Mutants of a minibinder against a bacterial OmpR/PhoB-type domain

The starting design was an 81-residue helical minibinder that laid its first two helices against a bacterial OmpR/PhoB-type domain-containing protein.

Target sequence: MSAGRITLDAGDSTVRIGNDPPISLTKLEFRLMQALLAQAGRAVHSDRLLALVWGHRGAGDRQLLKQLVHRLRQKIEPDPGAPRYLQTAAVSGYKLVVE

Starting design: MTADESYQLLDDVYVLAEELGLETVGGVDVFQMMKDFYDTIGGIEYSEDYKEYKKNKKKAKKMVKIMKKILKELEKIKKNQ

This is the structural model for those sequences.
Amino acid sequence: MSAGRITLDAGDSTVRIGNDPPISLTKLEFRLMQALLAQAGRAVHSDRLLALVWGHRGAGDRQLLKQLVHRLRQKIEPDPGAPRYLQTAAVSGYKLVVE
Amino acid sequence: MTADESYQLLDDVYVLAEELGLETVGGVDVFQMMKDFYDTIGGIEYSEDYKEYKKNKKKAKKMVKIMKKILKELEKIKKNQ
């Protein structure tokens, strides 16, 4: 599964950005990346992301999503404080910029 | 144990419990344990003094031990299915 510079490998639960070495993801980190990459560059609402990652138990729990986004940014961003790829969207959600 | 290793363990526990349709394992609610772990990590990051920081680090180590026990129990349950 790939778009632009970003490739996910379900077989080994990794993400590659450009020609960089693969980065290992936990299963939940992989679910979040998969949900975002499926919409490549388009914002996905937080409620949808919560449902895709944690099902009904995650409903409304924006703190869970925020923590998982934080964990992913630490792994994939050159500067997690100024994210290049995993960006917060203006109307409650996140997007994965794949350029 | 690194933060990433702890998160790998936590997520493995959650996903395996979910796969098996189990909300509680060994008397522990897995979803609540995940939320408690995040609170404990936050207490480490935002501790006002060194004693509170040490207390939260010790609590996190205990929670990791519990997660390891739960994972082993879940693996046994899966193997018997």

All structures and binding changes described here were predicted by computation, not measured.

On binder helix 1, D11 hydrogen-bonded to target T26 and formed a salt bridge with target R71. Binder Y7, Q8, Y14 and V15 together covered target R71, T26, K27, L28 and W54, flanked by salt bridges from binder D4 to target K75 and from binder E18 to target R31. In the following loop, binder D29 paired with target R57. On helix 2, binder F31, M34 and Y38 gathered around target L64, and binder K35 paired with target D61. Each mutant was compared with the working design, meaning the best sequence up to that point.

The E23Q mutant was predicted to bind about as strongly as the starting design. Binder E23, in the loop after helix 1, only grazed target R57, and glutamine did the same. The negative charge apparently contributed little in this setting, and the mutation was not kept.

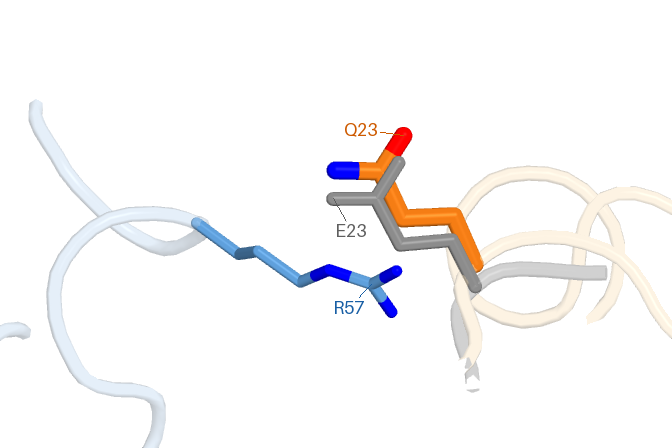
E23Q beside target R57, with the old side chain in gray, the new one in orange and the target residue in blue. In every panel, a dashed line is a polar contact in that particular model; the text counts only contacts that most of the models share.

With V15S, the modelled interaction was severely undermined. On binder helix 1, valine had rested against target K27 and L28, whereas serine reached only K27. A small polar side chain is probably a poor cover for this patch, where even the lysine offers a nonpolar stem. Valine was retained.

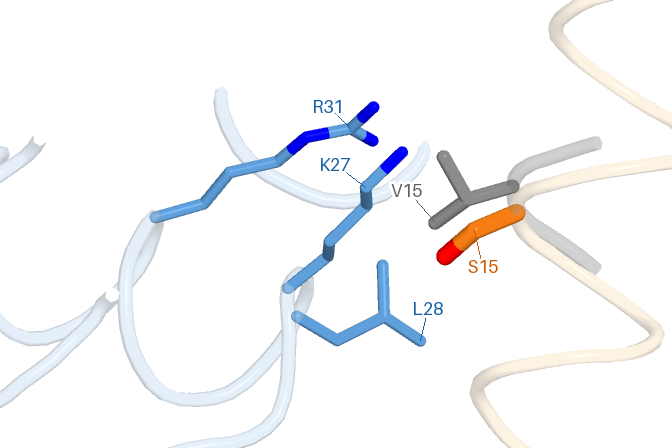
V15S with target K27, L28 and R31.

The D11E mutation boosted predicted affinity for the target and entered the working design. Glutamate preserved the hydrogen bond to target T26, the packing against L28 and the salt bridge with R71. It no longer packed against T26, but it added a hydrogen bond to the L28 backbone and escaped the close approach to negatively charged target E29. Its extra methylene group plausibly placed the carboxylate among more suitable partners. Elsewhere, binder D12 gained a salt bridge with target K27 and binder F31 reached target W54. Binder V15 lost touch with target L28, suggesting that this contact alone did not account for the serine result.

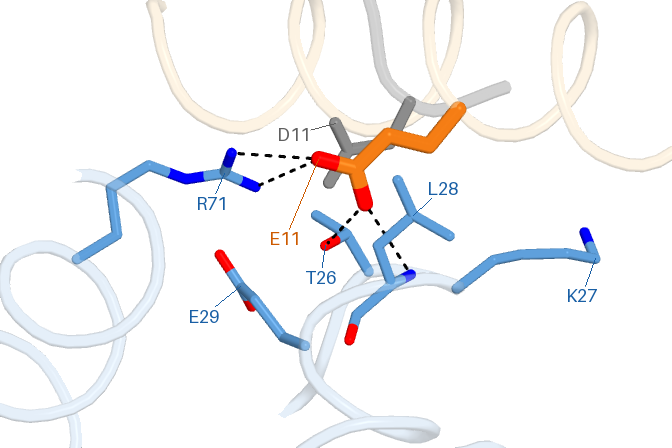
D11E with target T26, K27, L28, E29 and R71.

In the predictions, the Q8N mutant seemed to bind about as well as the working design. Glutamine and the shorter asparagine both lay against target T26 from binder helix 1, so the length of the amide side chain appeared to matter little. Q8 stayed.

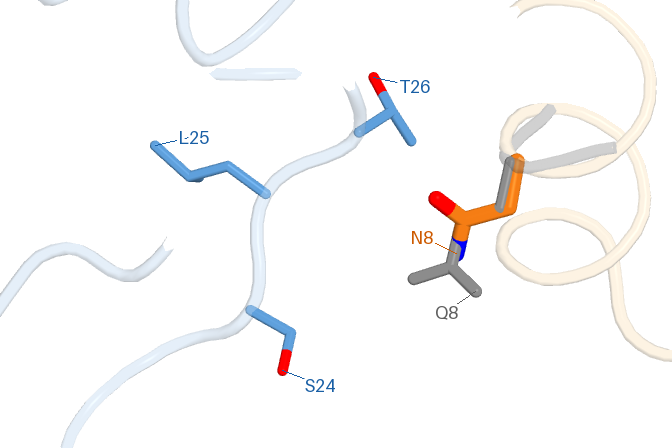
Q8N with target S24, L25 and T26.

After E73K, the computed interaction was undisturbed. Position 73 lay on binder helix 3, and neither residue made a lasting contact with the target, which probably explains why a full charge reversal was tolerated. The mutation was not carried forward.

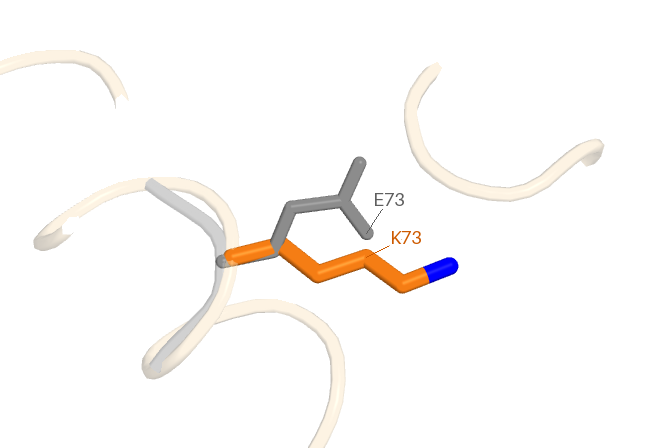
E73K, with no target residue near enough to be drawn.

The I41Q mutation raised predicted affinity and joined D11E in the working design. Neither isoleucine nor glutamine at this helix 2 position touched the target steadily, so direct contacts did not explain the gain. Nearby, however, binder D39 acquired a hydrogen bond to target Q67. The mutation may have acted indirectly by changing how helix 2 settled against the target.

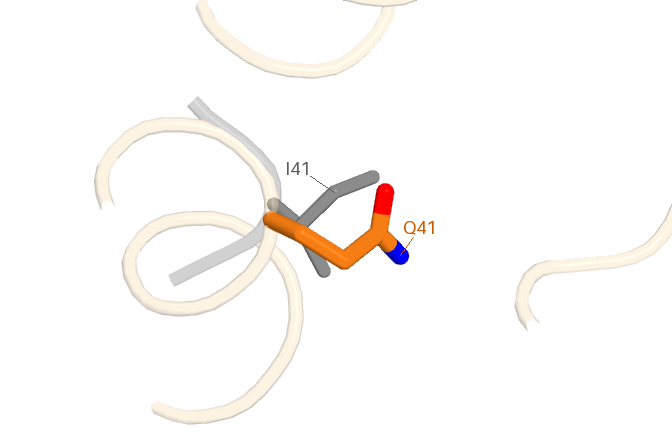
I41Q, with no target residue close enough to appear.

The Y7W mutant was predicted to bind far less strongly than the working design. Both aromatic rings lay against target R71 from binder helix 1. With tryptophan, binder E11 gained a hydrogen bond to the backbone of target K27, while binder D39 lost its bond to target Q67. Because R71 also engaged binder E11 and Y38, a bulkier ring may have disturbed a site shared by both helices, although the contacts did not fully explain so large a loss. Tyrosine was kept.

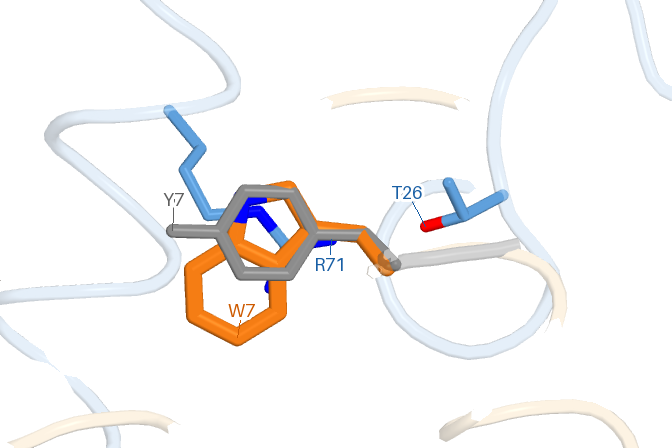
Y7W with target T26 and R71.

Y46F left the modelled interaction essentially unchanged. On binder helix 2, tyrosine had hydrogen-bonded to target H70, and phenylalanine packed against that histidine instead. Either the hydrogen bond was worth little or ring packing made up for it. The working design retained Y46.

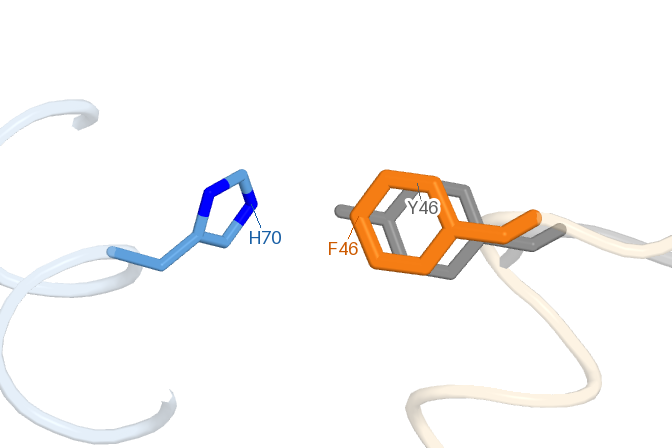
Y46F beside target H70.

The E11R mutation severely compromised predicted affinity and was discarded. Binder E11 had bonded to target T26, the L28 backbone and R71, but the arginine mutant could not be placed reliably on the target, leaving its contacts unknown. A long, positively charged side chain would be expected to repel R71 and could not accept hydrogen bonds as the carboxylate did.

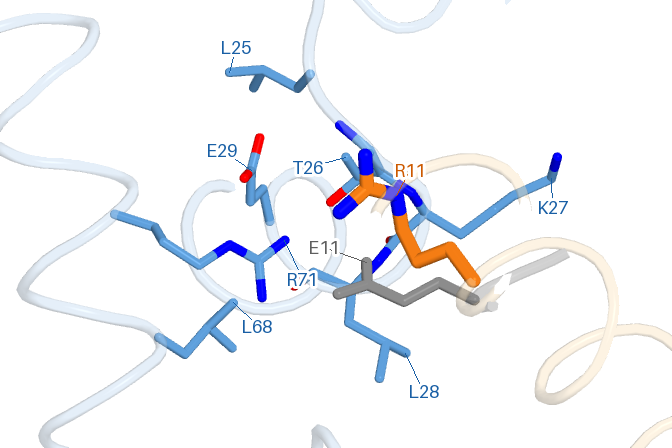
E11R laid onto the earlier design's pose, with target L25, T26, K27, L28, E29, L68 and R71.

As modelled, the E18A mutant seemed to bind much more weakly than the working design. Glutamate near the end of binder helix 1 had formed a salt bridge with target R31, whereas alanine made no persistent contact. A new hydrogen bond from binder E11 to the backbone of target K27 did not compensate. The charge pair probably secured this end of the helix, and E18 was kept.

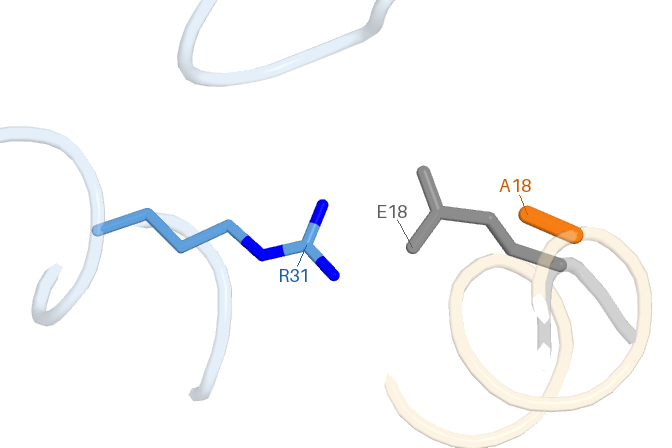
E18A beside target R31.

With E18D, the predicted interaction was undermined, though less severely than with alanine. Aspartate preserved the binder's negative charge but only brushed target R31 and R57, and the salt bridge was lost. Together, the two mutants suggested that position 18 needed the reach of glutamate as well as its charge. The working design was unchanged.

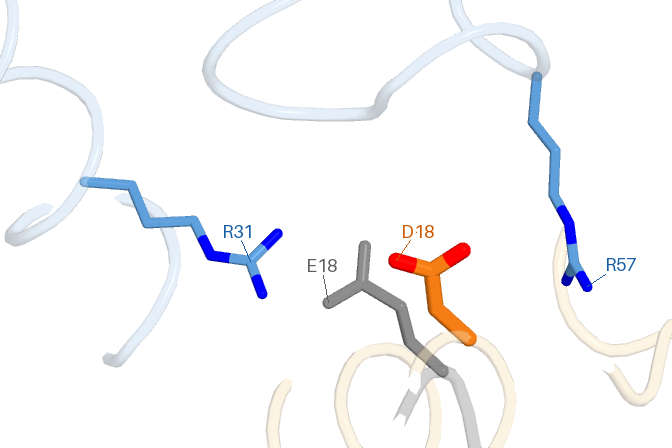
E18D with target R31 and R57.

The Q8T mutation spared computed affinity for the target. Binder Q8 had rested on target T26, which the short, branched threonine scarcely reached. Taken with the asparagine result, this implied that packing from position 8 contributed little. Glutamine again remained.

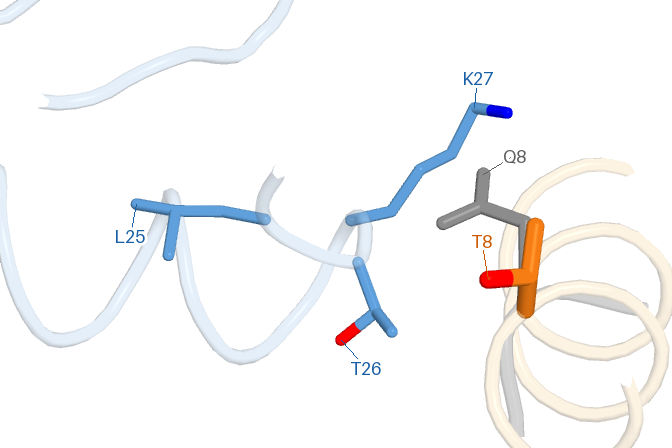
Q8T with target L25, T26 and K27.

The F31W mutant was predicted to bind less strongly than the working design. On binder helix 2, phenylalanine sat against target W54, R57, G58 and L64, and tryptophan touched the same residues. As with Y7W, binder E11 gained a hydrogen bond to the target K27 backbone and binder D39 lost its bond to target Q67. The larger ring found no new partner and may have shifted the binder on a surface that phenylalanine already fitted. F31 was retained.

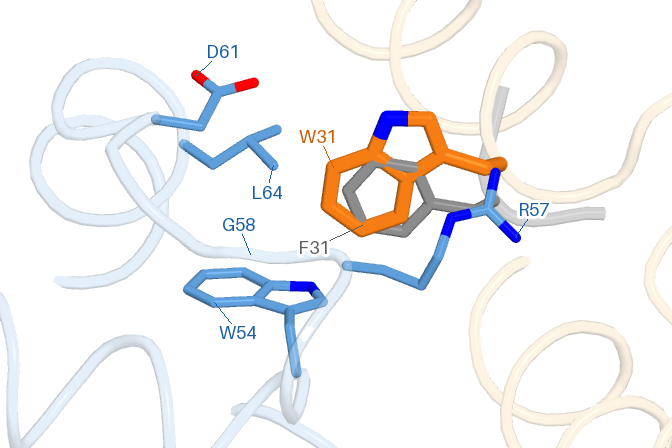
F31W with target W54, R57, G58, D61 and L64.

Owing to E11K, the modelled interaction was greatly weakened, and the mutation was dropped. No dependable binding arrangement emerged to replace the one in which binder E11 held target T26, L28 and R71. Lysine is slimmer than arginine but fared similarly, consistent with the cost of losing the carboxylate and bringing a positive charge near R71.

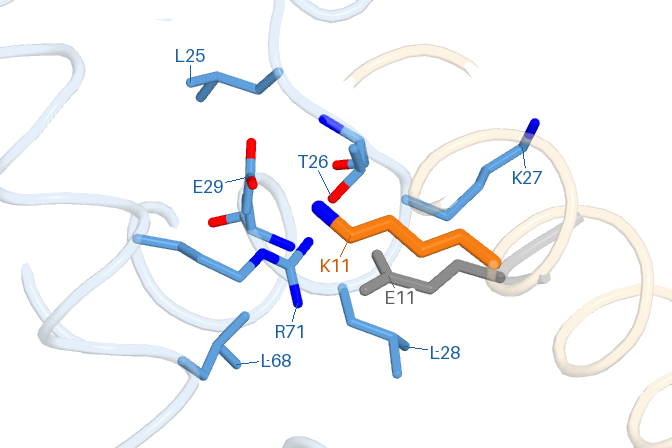
E11K laid onto the earlier design's pose, with target L25, T26, K27, L28, E29, L68 and R71.

The D12Q mutation left predicted affinity about the same. On binder helix 1, the salt bridge from aspartate to target K27 gave way to a glancing contact, while binder Q8 gained a hydrogen bond to the backbone of target L25. That bond may have offset the loss, or this salt bridge may simply have mattered less than the one to target R31. D12 stayed in place.

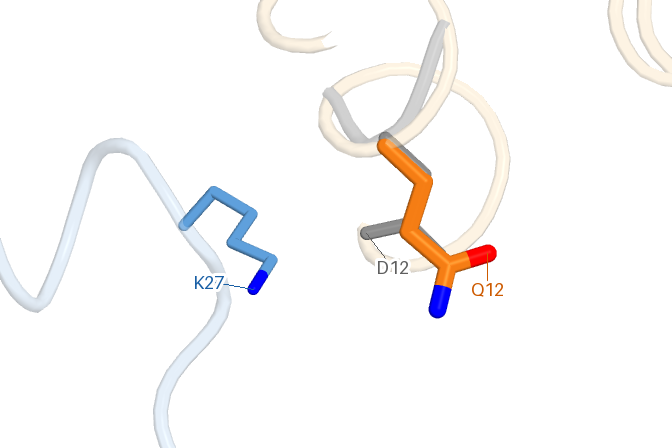
D12Q beside target K27.

The E11Y mutant was computed to bind far less strongly than the working design. Its position on the target was uncertain, so no contacts could be compared with those of binder E11 at target T26, L28 and R71. Since tyrosine is neutral, charge repulsion could not explain every loss at this position. Arginine, lysine and tyrosine all removed the carboxylate and added bulk, and either change could have contributed. Glutamate was kept.

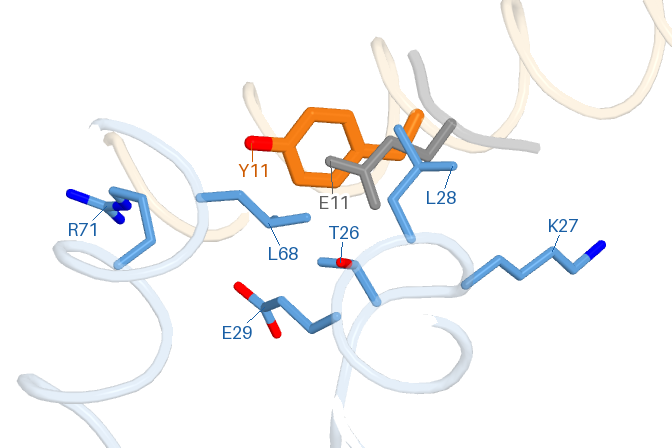
E11Y with target T26, K27, L28, E29, L68 and R71.

With V15L, the predicted interaction was badly undermined, and valine remained. Binder V15 touched only target K27 in the working design, and leucine reached L28 as well. However, binder Y14 lost its own packing against L28 and binder D39 lost its bond to target Q67, although binder E11 gained one to the K27 backbone. Leucine probably crowded its neighbor. Considered alongside serine, it suggested that this position called for a side chain both compact and nonpolar.

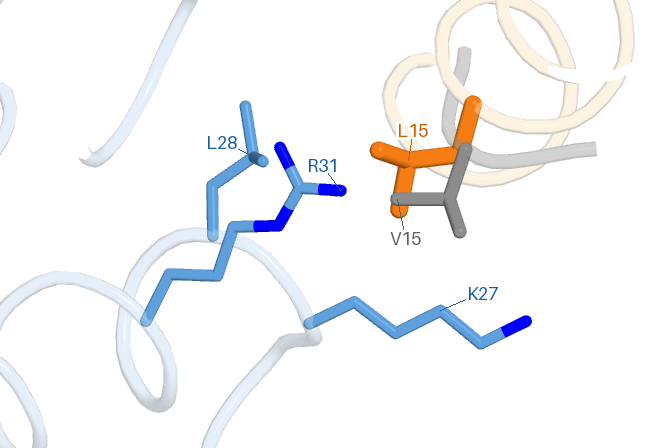
V15L with target K27, L28 and R31.

The best design overall was D11E+I41Q, which had a confidently modelled interface and was predicted to bind far more strongly than the starting design.

Final design: MTADESYQLLEDVYVLAEELGLETVGGVDVFQMMKDFYDTQGGIEYSEDYKEYKKNKKKAKKMVKIMKKILKELEKIKKNQ

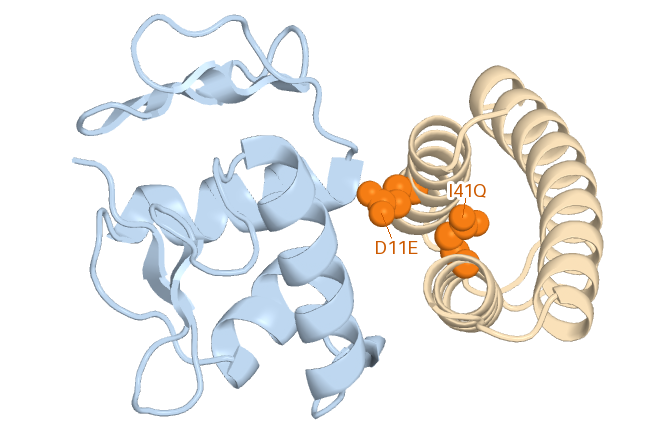
The final complex, with the target in pale blue, the binder in pale orange and the side chains changed by D11E+I41Q as orange spheres.

For this target, the predictions favored a binder with well-placed acidic side chains on helix 1. Glutamate at binder position 11 joined target T26, the L28 backbone and R71, and glutamate at position 18 reached target R31. Aspartate was poorer at both, and every tested replacement that removed either acid was very costly. Glutamine was preferred to isoleucine at binder position 41, possibly by helping binder D39 bond to target Q67.

The predictions also favored closely fitted packing residues on the binder: tyrosine at position 7 against target R71, valine at 15 against target K27, and phenylalanine at 31 against target W54 and L64. Binder Y14, M34 and Y38 extended this packing but were not varied. Binder positions 8, 12, 23, 46 and 73 tolerated the substitutions tried, although E23 was tested only before it formed the salt bridge with target R57 seen in the final design. The changes to avoid, according to the predictions, were basic or bulky residues at 11, shorter side chains at 18, a polar or larger residue at 15, and tryptophan at 7 or 31.